# Designing a minibinder against dihydrofolate reductase from Halobacteria

Target sequence: MTDAPELETDRELVGIVAVADNGVIGRDGEMPWHLPEDLRHFKETTMDHPVIMGRVTHEGILEALGEPLPGRTTVVLTSRDLETPGNAVVARDLEGALEAAERAADERHGGTNRLFVAGGATVYEGFLSSLDRLIVTEIDDDPAGDATFPERDPETWREVERDDRDGFSFVEYVRKE

Starting binder sequence: NKRLLRKFFFFLMMKFPSSDDVDPNDSIGGFSDETVAEALIQFAKQQNLSPEDAKKLAEEIAKQQ

Computed backbone of the complex, before any changes:
Amino acid sequence: MTDAPELETDRELVGIVAVADNGVIGRDGEMPWHLPEDLRHFKETTMDHPVIMGRVTHEGILEALGEPLPGRTTVVLTSRDLETPGNAVVARDLEGALEAAERAADERHGGTNRLFVAGGATVYEGFLSSLDRLIVTEIDDDPAGDATFPERDPETWREVERDDRDGFSFVEYVRKE
Amino acid sequence: NKRLLRKFFFFLMMKFPSSDDVDPNDSIGGFSDETVAEALIQFAKQQNLSPEDAKKLAEEIAKQQ
Repeated sequence: MTDAPELETDRELVGIVAVADNGVIGRDGEMPWHLPEDLRHFKETTMDHPVIMGRVTHEGILEALGEPLPGRTTVVLTSRDLETPGNAVVARDLEGALEAAERAADERHGGTNRLFVAGGATVYEGFLSSLDRLIVTEIDDDPAGDATFPERDPETWREVERDDRDGFSFVEYVRKE
Repeated sequence: NKRLLRKFFFFLMMKFPSSDDVDPNDSIGGFSDETVAEALIQFAKQQNLSPEDAKKLAEEIAKQQ
């Protein structure tokens, strides 16, 4: 259970995650599956939005792309002194990350009402009690992994959309009242 | 090598737009062969791949079709 203080925002906080049946979201800083449809889904869903993520996730993106996620504003949650190129900013704690994402929404993304949280596990844990919605790719597999999505109470979340595909599903959940 | 292939597809998907003229069911995620080749050239350069490793990656990409 994550017992973080409730973060205040008028915007919708949305967790976006791909997770296997066994709860795994990562292994050695990477996803243990190859799913191009999920990559497209992630890109289309987060485009032109602020995206909060941890240092390891951000560094993996830099390693692959040579730059932060294009067309988004990345908020890197870390206590480290970190220089990051381009359209990324650094925040030291959960409240700072939220403030930076809100500022980016206003200054760079047309005042969007939606802020994304894109892992890793400790970032999801920190924000879980404050998330309004989860956009989940549920992978029909049980891979080995060293990072898992935080355990969540099924009484808290209501499924509002499901699109079943071959071997995975795109699912949305909203927080119950 | 599976790690490198996954990294390439992430690069392709995030850095390159889909072509309006490409069938969504075609090839690699709606990208033309020309776009995939251009992405591979840029990716290999960015990753400082040796010519041998770039060729191996190209062969692996071709198997995905």

All structures and outcomes below are computed predictions, and none has been checked by experiment.

## The two contacting helices

The R3I/F10I design is predicted to be a far worse binder than the starting sequence. On the binder's first helix, Arg3 forms a salt bridge with target Glu30, and Phe10 nestles among target Leu39, Ile61, Ala64 and Leu65. The variant has no reliable pose, but isoleucine offers neither the charge nor the broad ring, and either loss could matter.

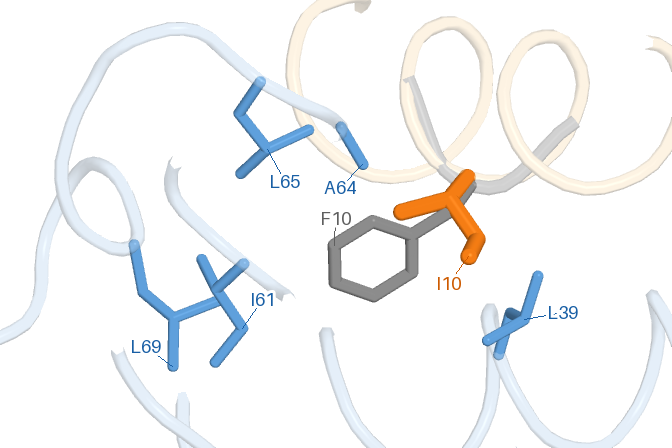
F10I beside target Leu39, Ile61, Ala64 and Leu65, with the old side chain gray, the new one orange and target residues blue. Here and below, any dashes link polar atoms that lie close in one sampled model; the text follows the consensus of the predictions, so the two can differ.

As a result of Q46R/Q47K, much predicted affinity is lost. The original glutamines, on the second helix, hydrogen-bond to the target backbone at Ala64 and Glu63, respectively. Two long, positive side chains may fit poorly there, though the variant cannot be placed with confidence.

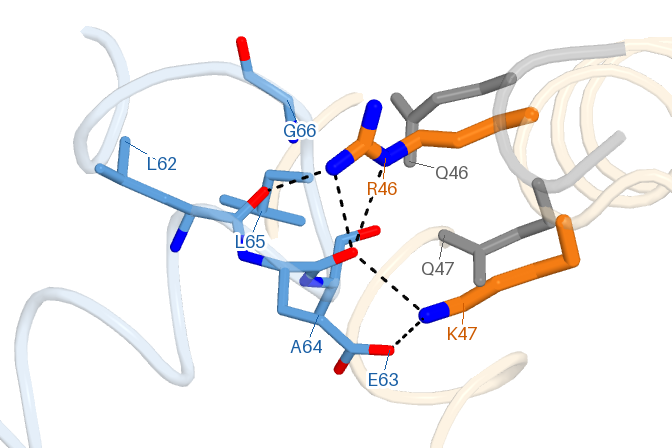
Q46R/Q47K along target residues Leu62 to Gly66.

The modelled grip of the F9Y/M13L variant neither tightens nor loosens. Either ring at position 9 rests against target His34, while Leu13 keeps methionine's contacts with target Leu39 and Arg40 and adds Pro36. These conservative substitutions are not carried forward.

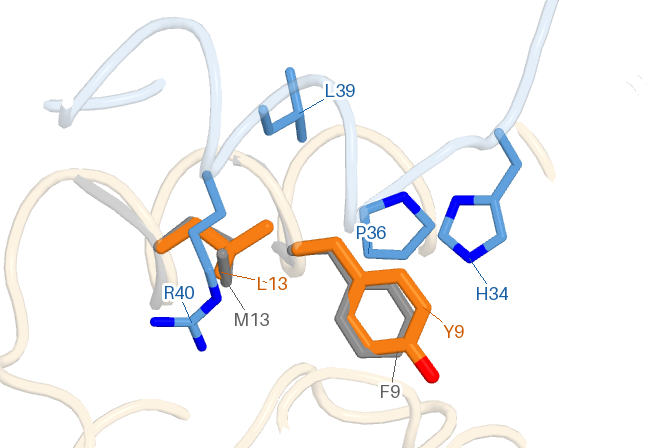
F9Y/M13L near target His34, Pro36, Leu39 and Arg40.

After F10L/Q46W, the binder is expected to roughly match the starting design, which remains the parent sequence. Leu10 retains only target Ala64 of phenylalanine's partners, whereas Trp46 extends its position's contacts to target Glu63 and Gly66. A loss on one helix may offset a gain on the other.

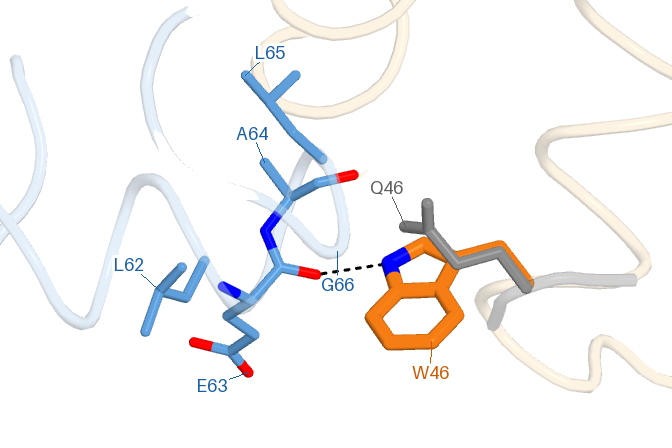
Q46W along target residues Leu62 to Gly66.

## The target helix around Pro36 and Arg40

Due to M13Y/D20E, the predicted interaction is reinforced, and this design becomes the parent sequence. Tyr13 lies across target Pro36 as well as Leu39 and Arg40, keeping its backbone hydrogen bond to target Lys43. Binder Met14 also reaches target Phe42. Neither acid at position 20 makes a steady contact, so aromatic packing is a plausible explanation, although the substitutions are not tested separately.

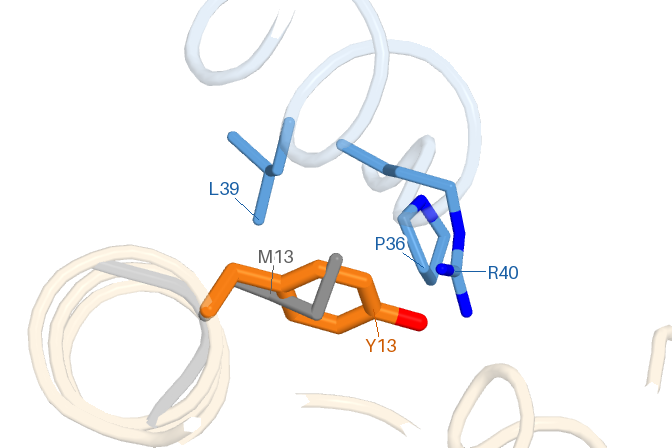
M13Y beside target Pro36, Leu39 and Arg40.

The Y13F/Q47K design is probably a far worse binder, according to the prediction. Phe13 keeps tyrosine's contacts and Lys47 adds a salt bridge to target Glu63, while binder Lys7 and Gln46 lose packing against target Ala64 and Leu65, respectively. These modest shifts do not readily explain so large a drop.

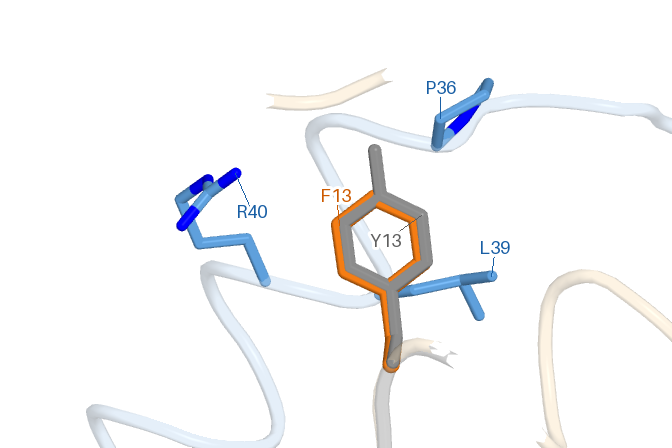
Y13F beside target Pro36, Leu39 and Arg40.

As a result of Y13R/G29N, computed affinity falls sharply, and no dependable pose emerges. In the parent sequence, Tyr13 lies against target Arg40, with the Gly29 loop nearby. Arginine at position 13 might repel that positive charge, and replacing glycine might strain the loop.

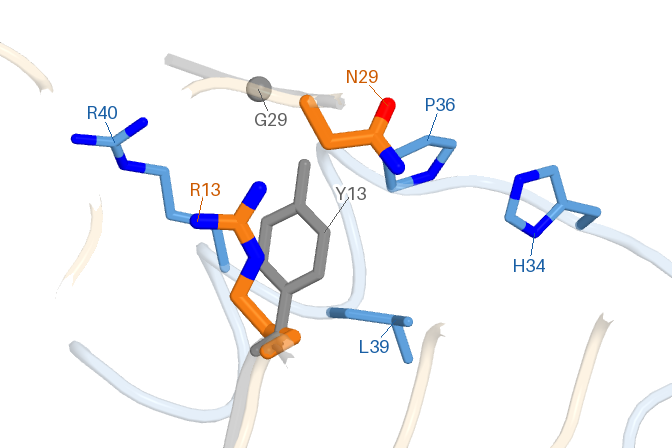
Y13R/G29N near target His34, Pro36, Leu39 and Arg40.

## The Leu65 patch and its surroundings

The grip of the K7M/Q46L variant is predicted to tighten, making it the new parent sequence. Met7 gives up lysine's salt bridge but still leans on target Glu63 and Ala64. Leu46 loses glutamine's hydrogen bond and covers target Gly66 as well as Leu65. Together they suggest that nonpolar packing can outweigh polar bonds here, perhaps because exposed polar groups are already well satisfied by water.

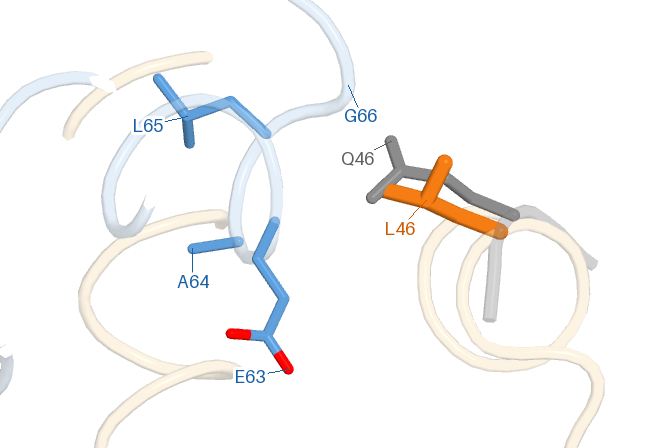
Q46L beside target Glu63, Ala64, Leu65 and Gly66.

After S18I/I41S, expected affinity is level with the parent sequence, which is retained. Ile18 settles against target Arg40, which serine only grazes, and position 41 makes no steady contact in either form. The added packing may be minor or offset by the other substitution.

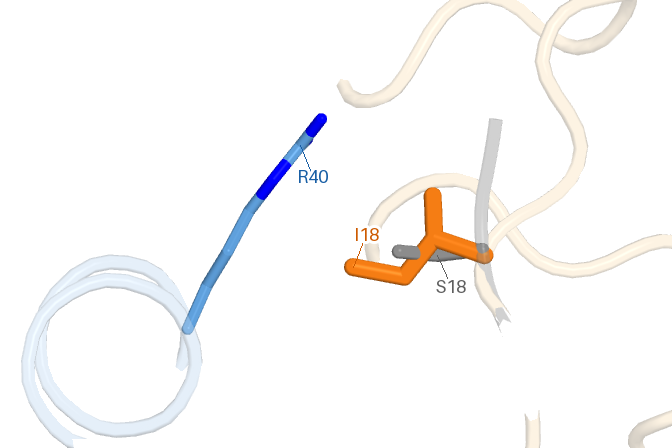
S18I next to target Arg40.

With R6N/M14E, the predicted strength of the interaction is undisturbed, and neither substitution is kept. Asn6 trades a salt bridge with target Glu30 for hydrogen bonds to target Trp33 and His34. Glu14 loses methionine's contacts with target Leu39, Phe42 and Leu69, but touches Pro70 and pairs with Arg72. The new interactions apparently compensate for the old.

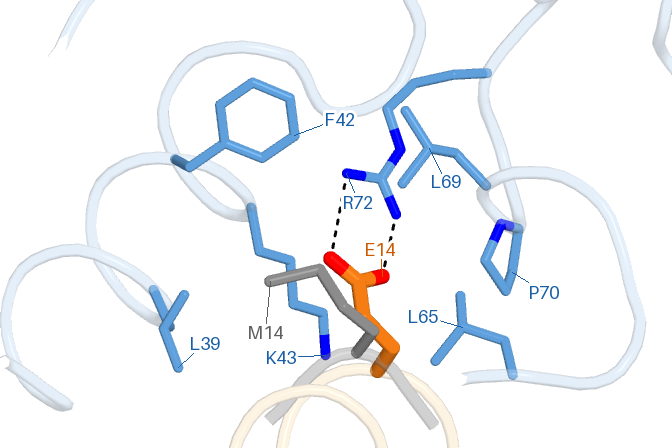
M14E among target Leu39, Phe42, Lys43, Leu65, Leu69, Pro70 and Arg72.

The R6I/F10I design is modelled as a far worse binder. Ile6 loses arginine's salt bridge and only brushes target Met31 and Trp33, without the hydrogen bonds that asparagine offers. Ile10 gains target Leu39 but loses Ile61 and Leu69, so both positions may contribute.

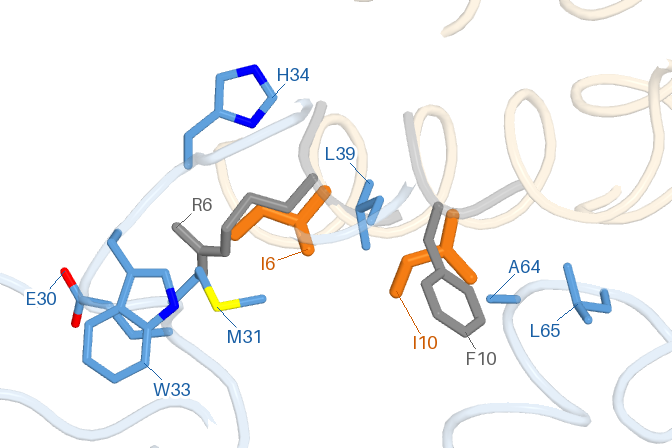
R6I/F10I with target Glu30, Met31, Trp33, His34, Leu39, Ala64 and Leu65.

As a result of F10Y/K15W, a great deal of predicted affinity is lost. Tyr10 would bring a hydroxyl into a nonpolar site, and Trp15 cannot reproduce lysine's salt bridge with target Glu67. Without a trustworthy pose, both explanations are tentative.

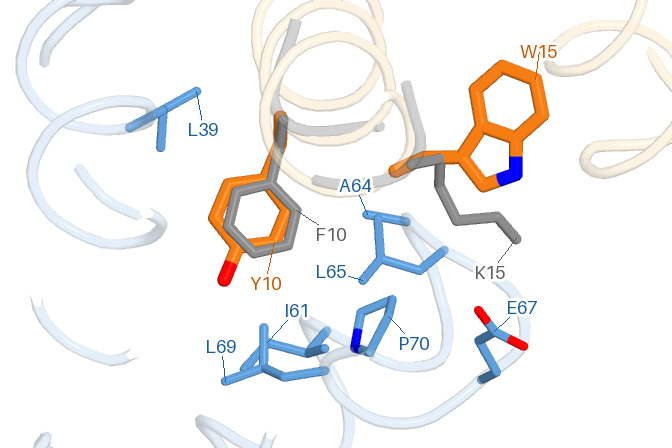
F10Y/K15W near target Ile61, Leu65, Glu67 and Leu69.

The computed grip of the F11H/M14Y variant loosens greatly. His11 exchanges phenylalanine's packing against target Leu65 for a hydrogen bond to the backbone of target Ala64. Tyr14 keeps methionine's partners and adds target Arg72, but binder Phe16 loses its backbone bond to target Lys43. Poorer nonpolar coverage or crowding by the new ring may be responsible.

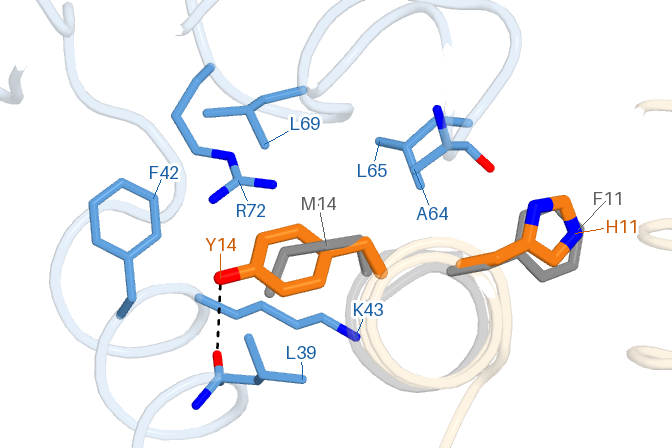
F11H/M14Y among target Leu39, Phe42, Lys43, Ala64, Leu65 and Arg72.

## The binder loop and the first helix

After R6W/P17W, the binder is expected to show a large loss in affinity relative to the parent sequence. Arg6 can no longer pair with target Glu30, and Pro17, which only skims target Lys43, may have a role in shaping the loop. The variant's placement is too uncertain to establish a cause.

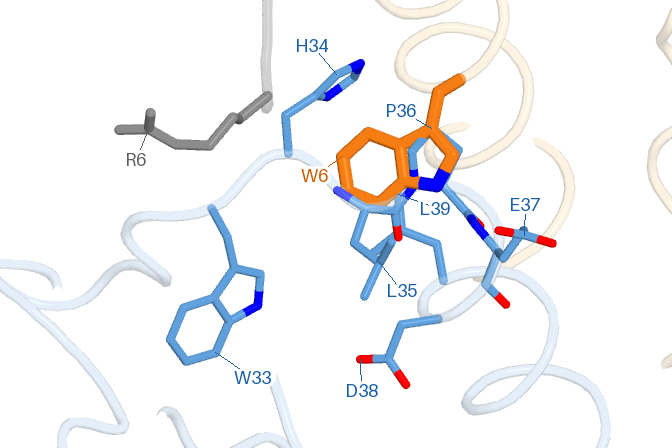
R6W, with the variant laid onto the parent sequence's pose, beside target residues Trp33 to Leu39.

Due to S18I/G29E, the modelled interaction is reinforced, and both substitutions enter the parent sequence. Ile18 again rests on target Arg40, while Glu29 has no steady partner in place of glycine's glancing contact. Binder Glu20 now forms a salt bridge with Arg40, and binder Phe9 reaches target Pro36. Since S18I/I41S is neutral, the benefit may depend on how the loop as a whole settles.

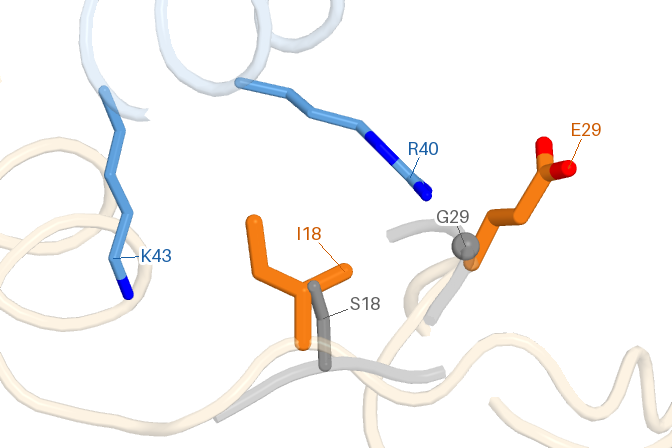
S18I/G29E near target Arg40 and Lys43.

The F9Y/Q47E design is predicted to be a worse binder. Tyr9 keeps phenylalanine's contacts, but Glu47 replaces a hydrogen bond to target Glu63 with a close approach of like charges. Repulsion is a plausible cause, although binder Glu20 and Gln64 also lose their bonds to target Arg40 and His34, respectively.

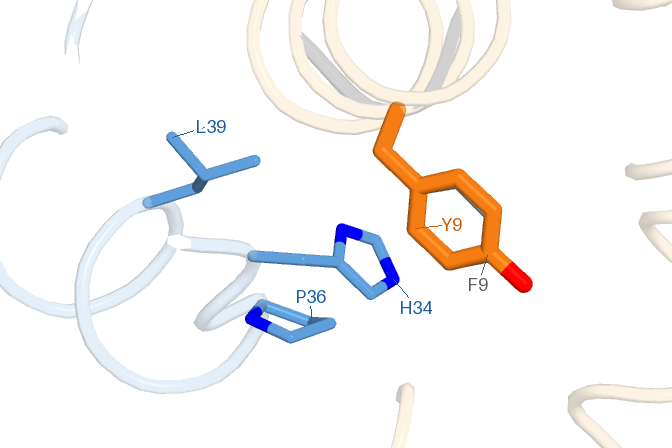
F9Y beside target His34, Pro36 and Leu39.

As a result of F10M/I18M, predicted affinity is lost. Met10 misses target Leu69, which phenylalanine reaches, and binder Met14 slips off target Phe42. Met18 still touches target Arg40, but binder Glu20 loses its salt bridge there. The flexible methionines may hold the surrounding contacts less firmly.

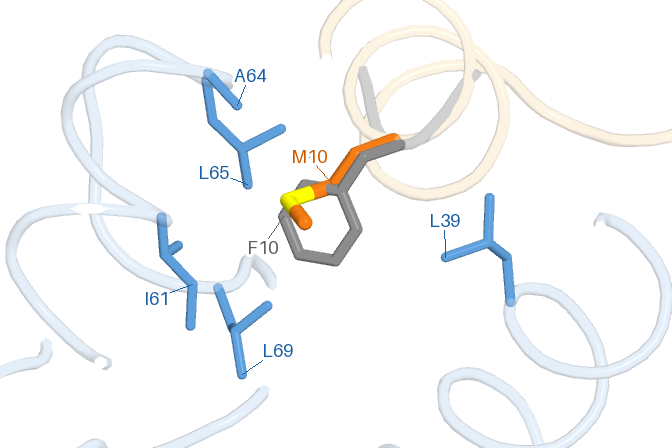
F10M among target Leu39, Ile61, Ala64, Leu65 and Leu69.

## The whole interface

The best design carries K7M/M13Y/S18I/D20E/G29E/Q46L. It is predicted to bind far better than the starting sequence, with a confidently modelled interface.

Final binder sequence: NKRLLRMFFFFLYMKFPISEDVDPNDSIEGFSDETVAEALIQFAKLQNLSPEDAKKLAEEIAKQQ

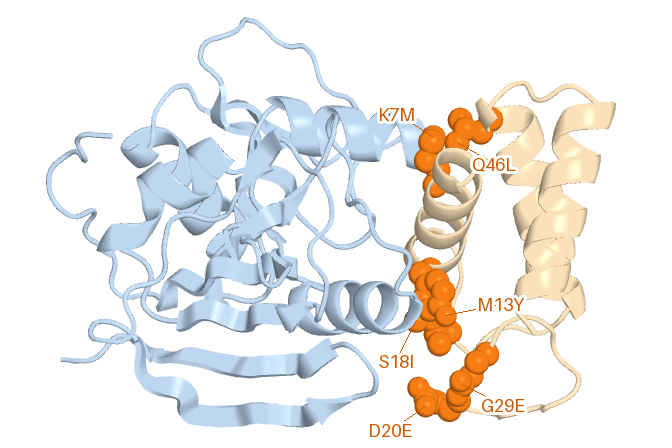
The final complex, with the target pale blue, the binder pale orange and side chains that differ from the start as orange spheres.

The predictions favor a nonpolar binder face, built from Phe10, Phe11 and Met14, over the target patch of Leu39, Phe42, Ile61, Ala64, Leu65 and Leu69. Binder Met7 and Leu46 extend that face, while the rings of Phe9 and Tyr13 cover the target from His34 to Arg40.

Around the edge, they favor complementary charges: binder Arg3 and Arg6 toward target Glu30, Lys15 toward target Glu67, and Glu20, alongside nonpolar Ile18, toward target Arg40. Neutral Gln47 suits the target backbone at Glu63.

Because substitutions come in pairs, the warnings are inferences. The predictions disfavor designs with either charge at position 47, arginine at 13, or large nonpolar residues at 6. They also favor keeping Phe10, since only the design pairing Leu10 with Trp46 replaces it without a predicted loss.